# Side-chain swaps in a minibinder for a Knr4/Smi1-like protein

The surface this binder covers, on a Knr4/Smi1-like domain-containing protein from Paenibacillus, combines largely polar strand residues with a hydrophobic loop at the end of the target sequence. The binder is a helical chain of 63 residues.

Target sequence: MWRIDHENKYKPLDLNIVGEVETTLGYKLPKSYIELLGIQNGGELQKNVIHCEKKTGTKSVCTGRFYPLEKVAINFQEHINIIEEQLAFSDHNRDIYQSYKMILPISVENHGYVCLDYRNSLTDPSVVYFYDEDLVDYYIASSFDDFLKKLFSLDLM

Starting binder: MTERERERQQLIRIIRRVQELEGKVRAGTATPEEAEQFRNLDIYVTDQAEENPAFAEIVRELQ

The two are predicted to dock like this:
């Protein structure tokens, strides 16, 4: 369920590019994610807040703006570039930083990203929140279907 | 009204909604949707109060 974008800048999802994107990435995109983009190819959700898990409790984050599918691979390359820069600079946390090359950002707000997490499966990703200033991730959901069920809104009108 | 004051008023509305929903849950009159909304907003308010002392003060003032 999308917020209506009165700028009308979203091109309809071209189903032919799904396979090309999957081939470029090396990952299978969740059916529910493709179905969501089939309704509107990017933008902001009406229910756009979700809880994620920290070691010491929970954190509430905004899901931000989802990329249109045709921008996902380009934005993934930028994500990879950020990780590579940190690896060149730091001797600490190298294994976890290297692992972040297998999380796929699909939305952004400021420095926070909702990501499909392929670290345990190339075909059945979980969902994490990635914060690129601290290079940390927080667990959100076991699947994109579960992610959609957990969304809520701060809009009380 | 400034942008910061607008954000403060929105937070006050959220806190008051949590208090209202809490009453319904305790009375056994909350719908399933209201009970879910209560759980989500209560966690949200708790998280914000832990990270932001000014928000914690607002929560205390509205008790």
């Amino acid at each position: 369920m999308w917020r209506i974008d009165h700028e009308n800048k979203y091109k309809p999802l071209d189903l032919n590019i799904v396979g090309e994107v999957e081939t470029t990435l090396g990952y299978k995109l969740p059916k529910s994610y493709i179905e969501l983009l089939g309704i509107q190819n990017g933008g902001e959700l009406q229910k756009n807040v979700i809880h994620c898990e920290k070691k010491t409790g929970t954190k509430s984050v905004c899901t931000g703006r989802f990329y249109p599918l045709e921008k996902v691979a380009i934005n993934f390359q930028e994500h990879i570039n950020i990780i590579e820069e940190q690896l060149a600079f730091s001797d600490h946390n190298r294994d976890i930083y290297q692992s972040y090359k297998m999380i796929l950002p699909i939305s952004v707000e400021n420095h926070g990203y909702v990501c499909l997490d392929y670290r345990n499966s190339l075909t059945d990703p979980s969902v994490v929140y990635f914060y690129d200033e601290d290079l940390v991730d927080y667990y959100i959901a076991s699947s994109f279907d579960d992610f959609l069920k957990k969304l809520f809104s701060l809009d009380l009108m | 009204m400034t942008e910061r004051e607008r954000e403060r008023q929105q937070l006050i509305r959220i806190i008051r909604r949590v208090q209202e929903l809490e009453g319904k849950v305790r009375a056994g009159t909350a719908t399933p949707e209201e009970a879910e909304q209560f759980r989500n907003l209560d966690i949200y308010v708790t998280d914000q109060a832990e990270e932001n002392p000014a928000f914690a003060e607002i929560v205390r003032e509205l008790q």

At the outset, the binder's first helix lies against target L154 and L156 in the loop. Its second helix reaches from target F152 and L154 to the strand residues H51, K59 and S60. All structures and binding outcomes here are computed, and none is measured. Every swap is in the binder, and each mutant is compared with the parent sequence, meaning the best design up to that point.

## I43H/Y44T

Does I43H/Y44T hurt binding?

Prediction: Yes, severely. In the parent's second helix, I43 rests against target H51, while Y44 covers target S60 and L154. The mutant cannot be placed reliably on the target. Losing nonpolar surface at neighbouring positions is a plausible cause, though the effects of the two swaps cannot be separated.

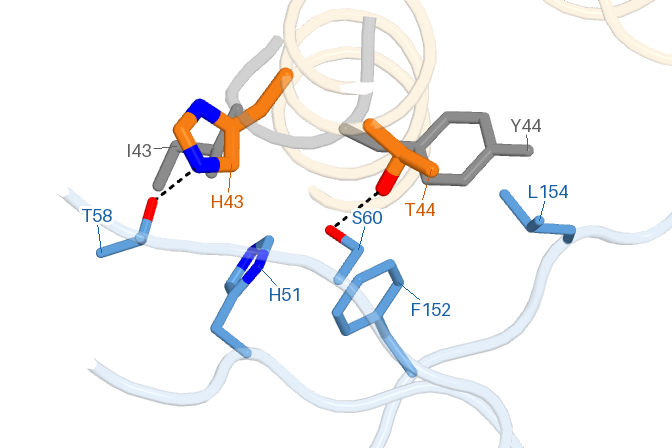
I43H/Y44T near target H51, S60 and L154, with old side chains in gray, new ones in orange and target residues in blue. Dashes in these pictures mark polar contacts in a single prediction; only those that persist from model to model count as bonds in the text.

## E51Q

How would E51Q change the interaction with the target?

Prediction: It likely wouldn't change it. Binder E51, in the second helix, only grazes target K54 and K59, and the neutral glutamine makes no lasting contact. Binder I43 picks up target T58. The negative charge appears to contribute little, despite the nearby lysines.

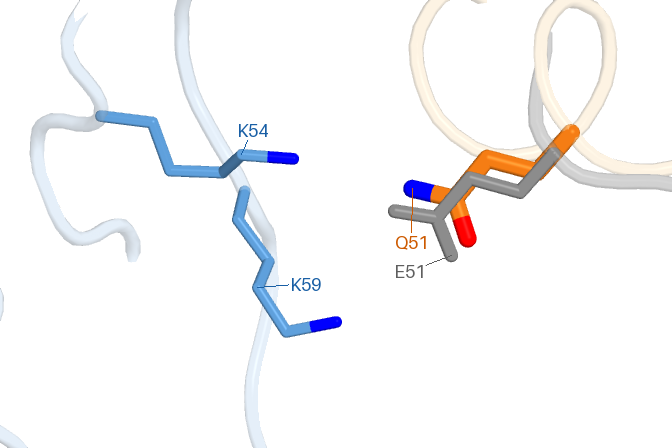
E51Q with target K54 and K59.

## N40V/Y44F

Does N40V/Y44F favour binding or disfavour it?

Prediction: It strongly disfavours it. Binder N40, in the second helix, sits against target F152 and hydrogen-bonds to target H51 through its backbone. Valine puts a branched, nonpolar group there, while phenylalanine removes the hydroxyl of Y44. No dependable complex emerges, and either swap could be responsible.

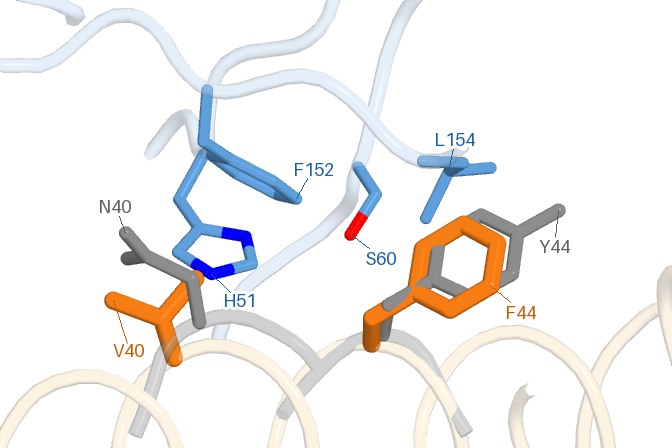
N40V/Y44F with target H51, S60, F152 and L154.

## R17P

Does R17P weaken binding?

Prediction: Yes, it does. Binder R17 lies against target L156 in the parent, but the mutant's position on the target is uncertain. Proline lacks the amide hydrogen needed within a helix, so it may distort the first helix as well as removing a long side chain.

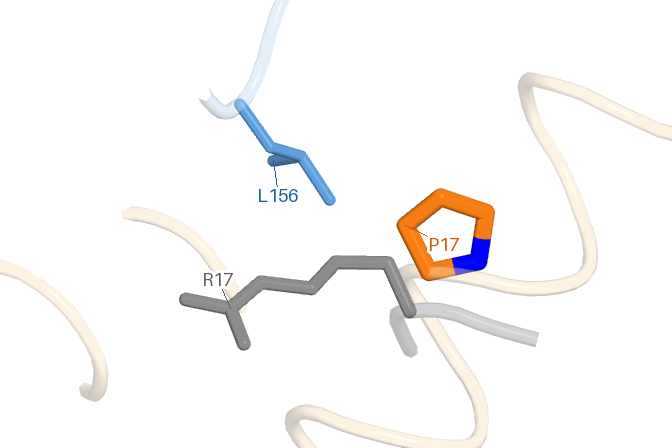
R17P with target L156.

## E36Y/Y44I

How would E36Y/Y44I change the interaction?

Prediction: It would weaken it. Binder E36, in the second helix, only brushes target K149, whereas Y44 is seated on target S60 and L154. The mutant has no convincing bound arrangement. Isoleucine may cover the site less well than a ring, but the new tyrosine at 36 could also interfere.

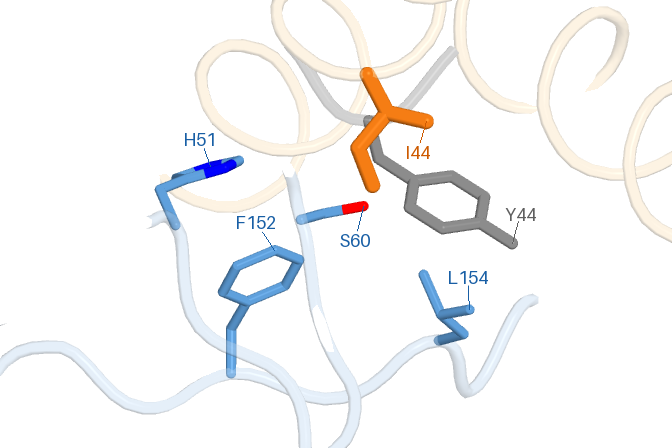
Y44I with target H51, S60, F152 and L154.

## R13M/N40S

Is R13M/N40S favourable or unfavourable for binding?

Prediction: Unfavourable. Binder R13, in the first helix, is marginal to target L156, while N40 meets both target H51 and F152. The mutant does not dock reliably. Serine can still form a backbone hydrogen bond but offers less surface to F152, a possible explanation that the accompanying R13M leaves unconfirmed.

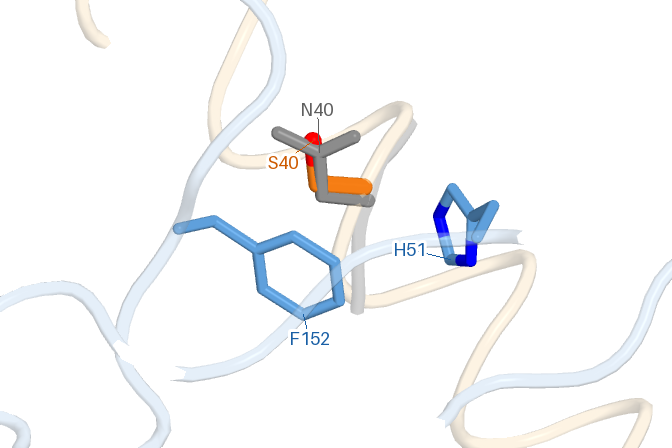
N40S with target H51 and F152.

## I14M

Does I14M hurt binding?

Prediction: Yes, it hurts binding. Binder I14, in the first helix, nestles against target L154 and L156, and with methionine there the complex becomes uncertain. Both residues are hydrophobic, so shape may matter: methionine is longer, unbranched and more flexible.

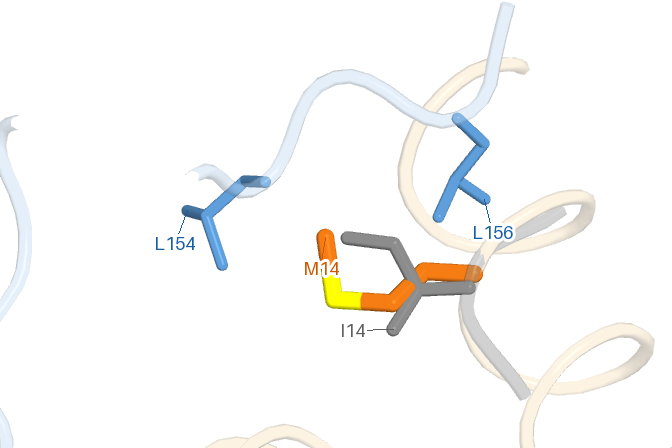
I14M with target L154 and L156.

## E51D

What would E51D do to the interaction?

Prediction: Probably nothing. The shorter aspartate keeps a glancing contact with target K59 and loses the one with K54, while binder I43 again reaches target T58. Together with E51Q, this suggests that binder position 51 is peripheral.

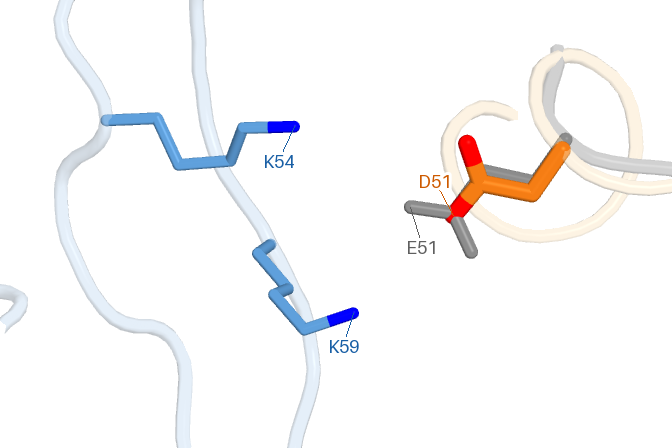
E51D with target K54 and K59.

## E36K

Does E36K favour binding or disfavour it?

Prediction: Neither, it seems. The glutamate only skims target K149, whereas lysine donates a hydrogen bond to that residue's backbone. Binder I43 also meets target T58. A bond at the edge of the site may gain little because it must compete with water.

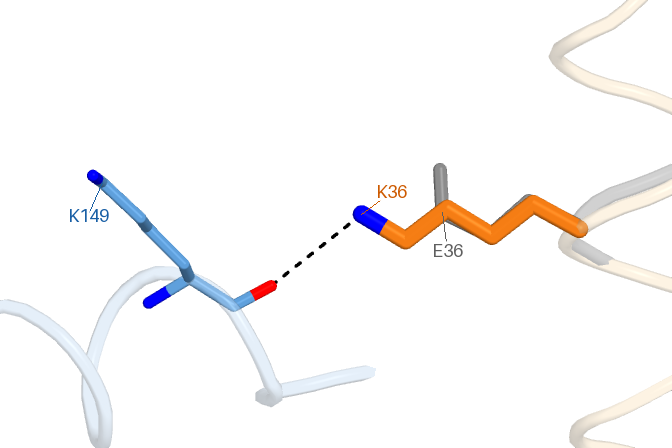
E36K with target K149.

## Q10M

Does Q10M impair binding?

Prediction: No, binding is essentially unchanged. Binder Q10, in the first helix, hydrogen-bonds to the backbone of target L154. Methionine gives up that bond and finds no regular partner, so the bond seems dispensable. Contact between binder I43 and target T58 appears here too, as it has in other neutral mutants.

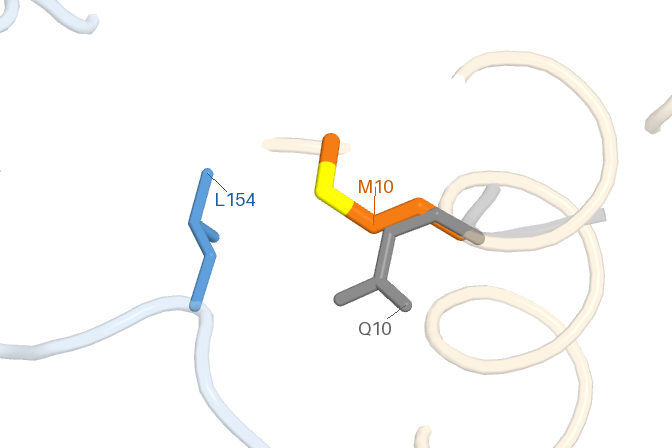
Q10M with target L154.

## D47E

How would D47E change the interaction?

Prediction: It likely wouldn't change its strength. Binder D47, in the second helix, leans on target K59 and hydrogen-bonds to the backbone of S60. Glutamate keeps both contacts, adds a salt bridge to K59, and both touches and hydrogen-bonds to S60 itself. Binder I43 also gains target T58. The cost of taking charged groups out of water may offset the extra bonds.

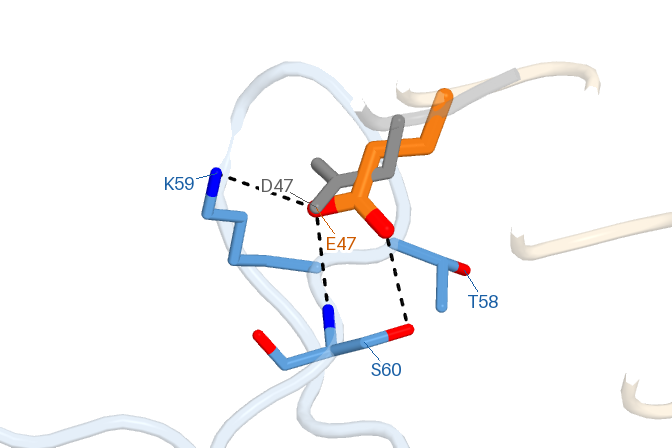
D47E with target T58, K59 and S60.

## D47V

Does D47V favour binding or disfavour it?

Prediction: It favours it. Valine gives up the hydrogen bond to the target's S60 backbone and fits against T58 and K59. Threonine's methyl group and lysine's carbon chain offer nonpolar surface, which a small hydrophobic residue can probably cover more cheaply than either acid. This mutant becomes the parent sequence.

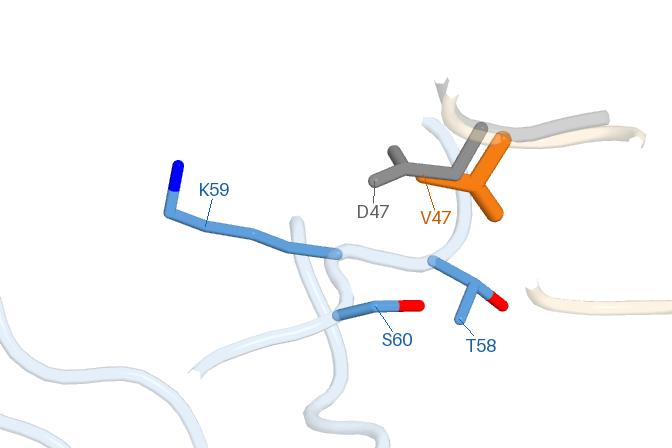
D47V with target T58, K59 and S60.

## N40Y

Does N40Y hurt binding?

Prediction: Yes, badly. Asparagine's contacts with target H51 and F152 give way to a complex that cannot be modelled with confidence. This swap stands alone, so it points directly to binder position 40. A large ring may not fit there, and the failures of the mutants containing valine or serine are consistent with a site that suits asparagine's particular shape and polarity.

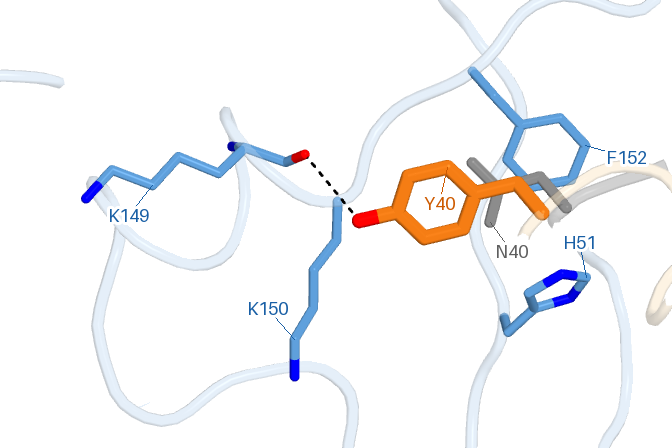
N40Y with target H51, K149, K150 and F152.

## Y44W

How would Y44W change the interaction?

Prediction: It would strengthen it. In the current parent, binder Y44 touches target S60, F152 and L154. Tryptophan leaves S60 and keeps the hydrophobic pair, while binder Q10 gains packing against target L154 and binder I14 against target L156. The broader ring may fill this patch better and help seat the first helix. Y44W joins D47V in the parent sequence.

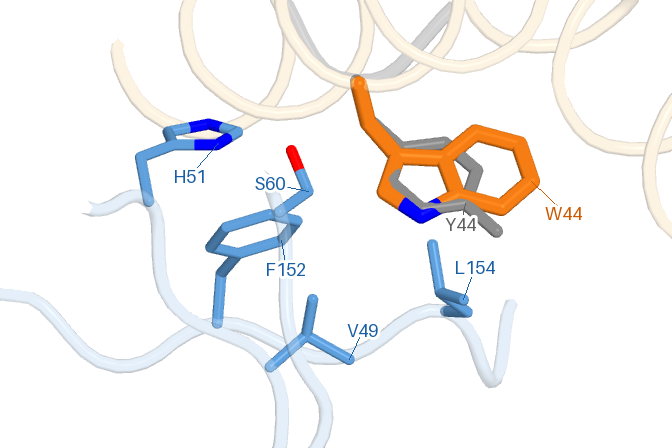
Y44W with target V49, H51, S60, F152 and L154.

## R13E/V47L

Does R13E/V47L favour binding or disfavour it?

Prediction: It disfavours it. Glutamate at binder position 13 grazes target L156 just as arginine does, and leucine meets the same target T58 and K59 as valine. Binder Q10 loses its packing against target L154. These contacts do not reveal whether the charge reversal or the extra bulk is at fault.

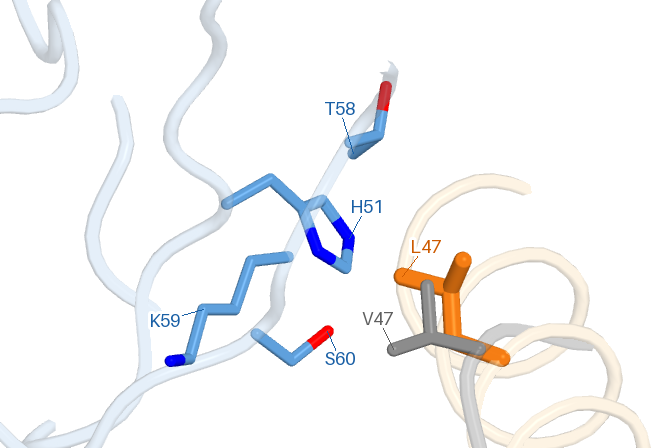
V47L with target H51, T58, K59 and S60.

## I14V/R16N

Does I14V/R16N harm binding?

Prediction: No, binding stays about level. The smaller valine holds on to target L156 but no longer reaches L154. Binder position 16, also in the first helix, has no stable contact as either arginine or asparagine. Set beside I14M, this suggests that position 14 tolerates a shorter branched side chain better than a longer flexible one.

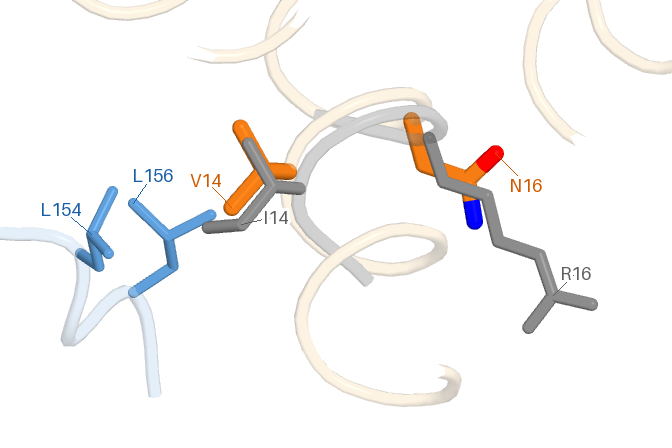
I14V/R16N with target L154 and L156.

## R17Q

How would R17Q affect the interaction?

Prediction: It would probably make little difference. Glutamine lies against target L156 as arginine does. Binder Q37 gains a hydrogen bond to the backbone of target S153, while Q10 and I14 lose their packing against target L154 and L156, respectively. The charge at 17 seems unnecessary, which fits the idea that proline's problem is helix geometry or lost reach.

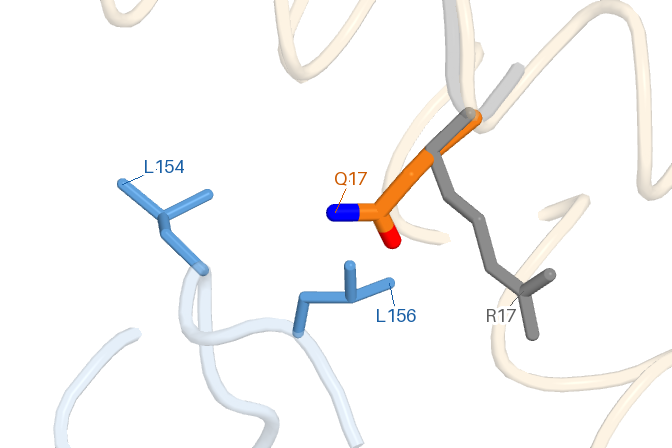
R17Q with target L154 and L156.

## R8Q/I43L

Does R8Q/I43L favour binding or disfavour it?

Prediction: It favours it. Binder position 8, in the first helix, makes no persistent contact before or after. Leucine at 43 keeps target H51 and extends to T58, which makes it the likelier contributor. Neither swap is tested alone, however, and isoleucine reaches T58 in earlier mutants without benefit. Both swaps enter the parent sequence.

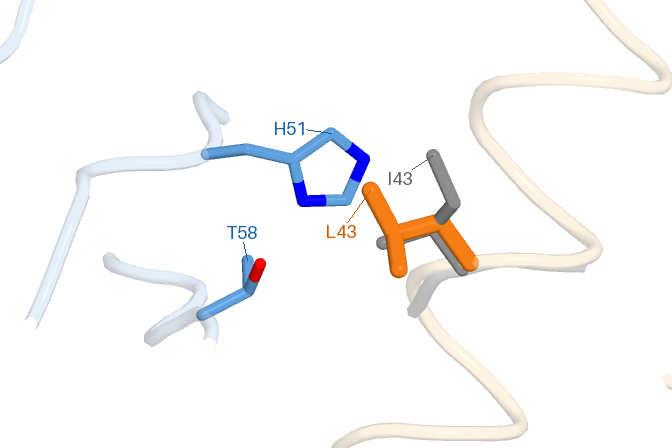
I43L with target H51 and T58.

## G23P/E61A

Does G23P/E61A hurt binding?

Prediction: No, binding is essentially unchanged. Binder positions 23, in the first helix, and 61, in the third, lack regular target contacts with either the old or the new residues. That may explain why even proline is tolerated, although its effect on folding remains unknown. The parent sequence is retained.

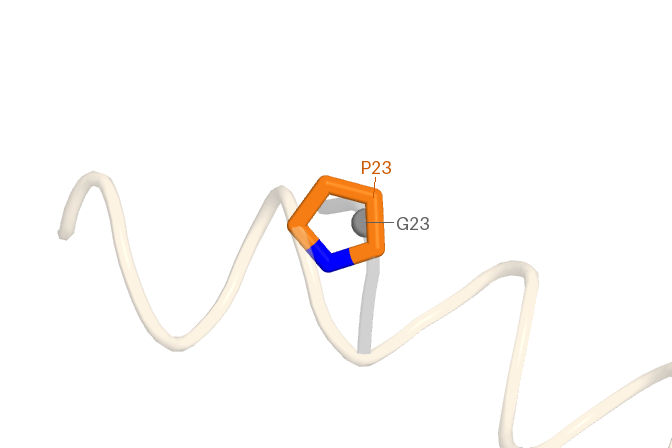
Close-up of G23P, with no target residue near enough to be drawn.

## What this target wants from a binder

The best design carries R8Q/I43L/Y44W/D47V. It is predicted to bind far better than the starting binder, and its interface is modelled with confidence.

Final binder: MTEREREQQQLIRIIRRVQELEGKVRAGTATPEEAEQFRNLDLWVTVQAEENPAFAEIVRELQ

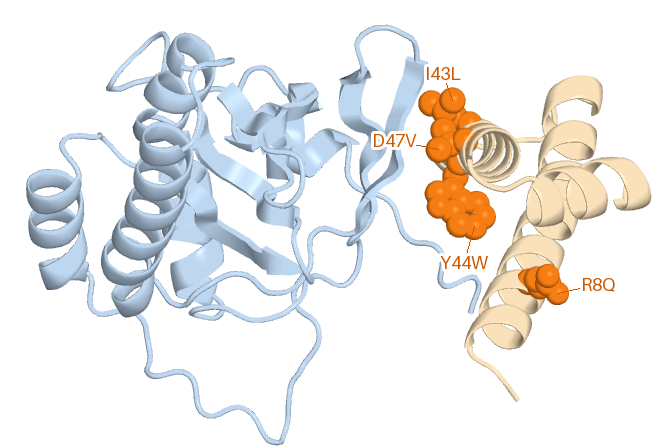
The final complex, with the target in pale blue, the binder in pale orange and the side chains that differ from the start as orange spheres.

The predictions favour a largely hydrophobic face on the binder's second helix. Position 44 does best with tryptophan against target F152 and L154, alongside binder L41 on F152. Position 47 prefers valine to either acid against target T58 and K59. Leucine at 43 spans target H51 and T58, though its benefit is seen only together with R8Q. Position 40, next to target H51 and F152, is best left as asparagine, since every mutant that replaces it is predicted to bind worse.

On the first helix, the predictions favour a compact branched residue at 14, either isoleucine or valine, against the target's leucine-bearing loop. Arginine or glutamine at 17 can cover target L156. Binder Q10 rests on target L154, but its original hydrogen bond appears optional.

The swaps to avoid are tyrosine at 40, methionine at 14 and proline at 17. Smaller residues at 44 and leucine at 47 deserve caution, although they are tested only in pairs. Added polar bonds at 36 or 47 bring no predicted gain, so the models favour well-fitted nonpolar contact over further hydrogen bonds and salt bridges.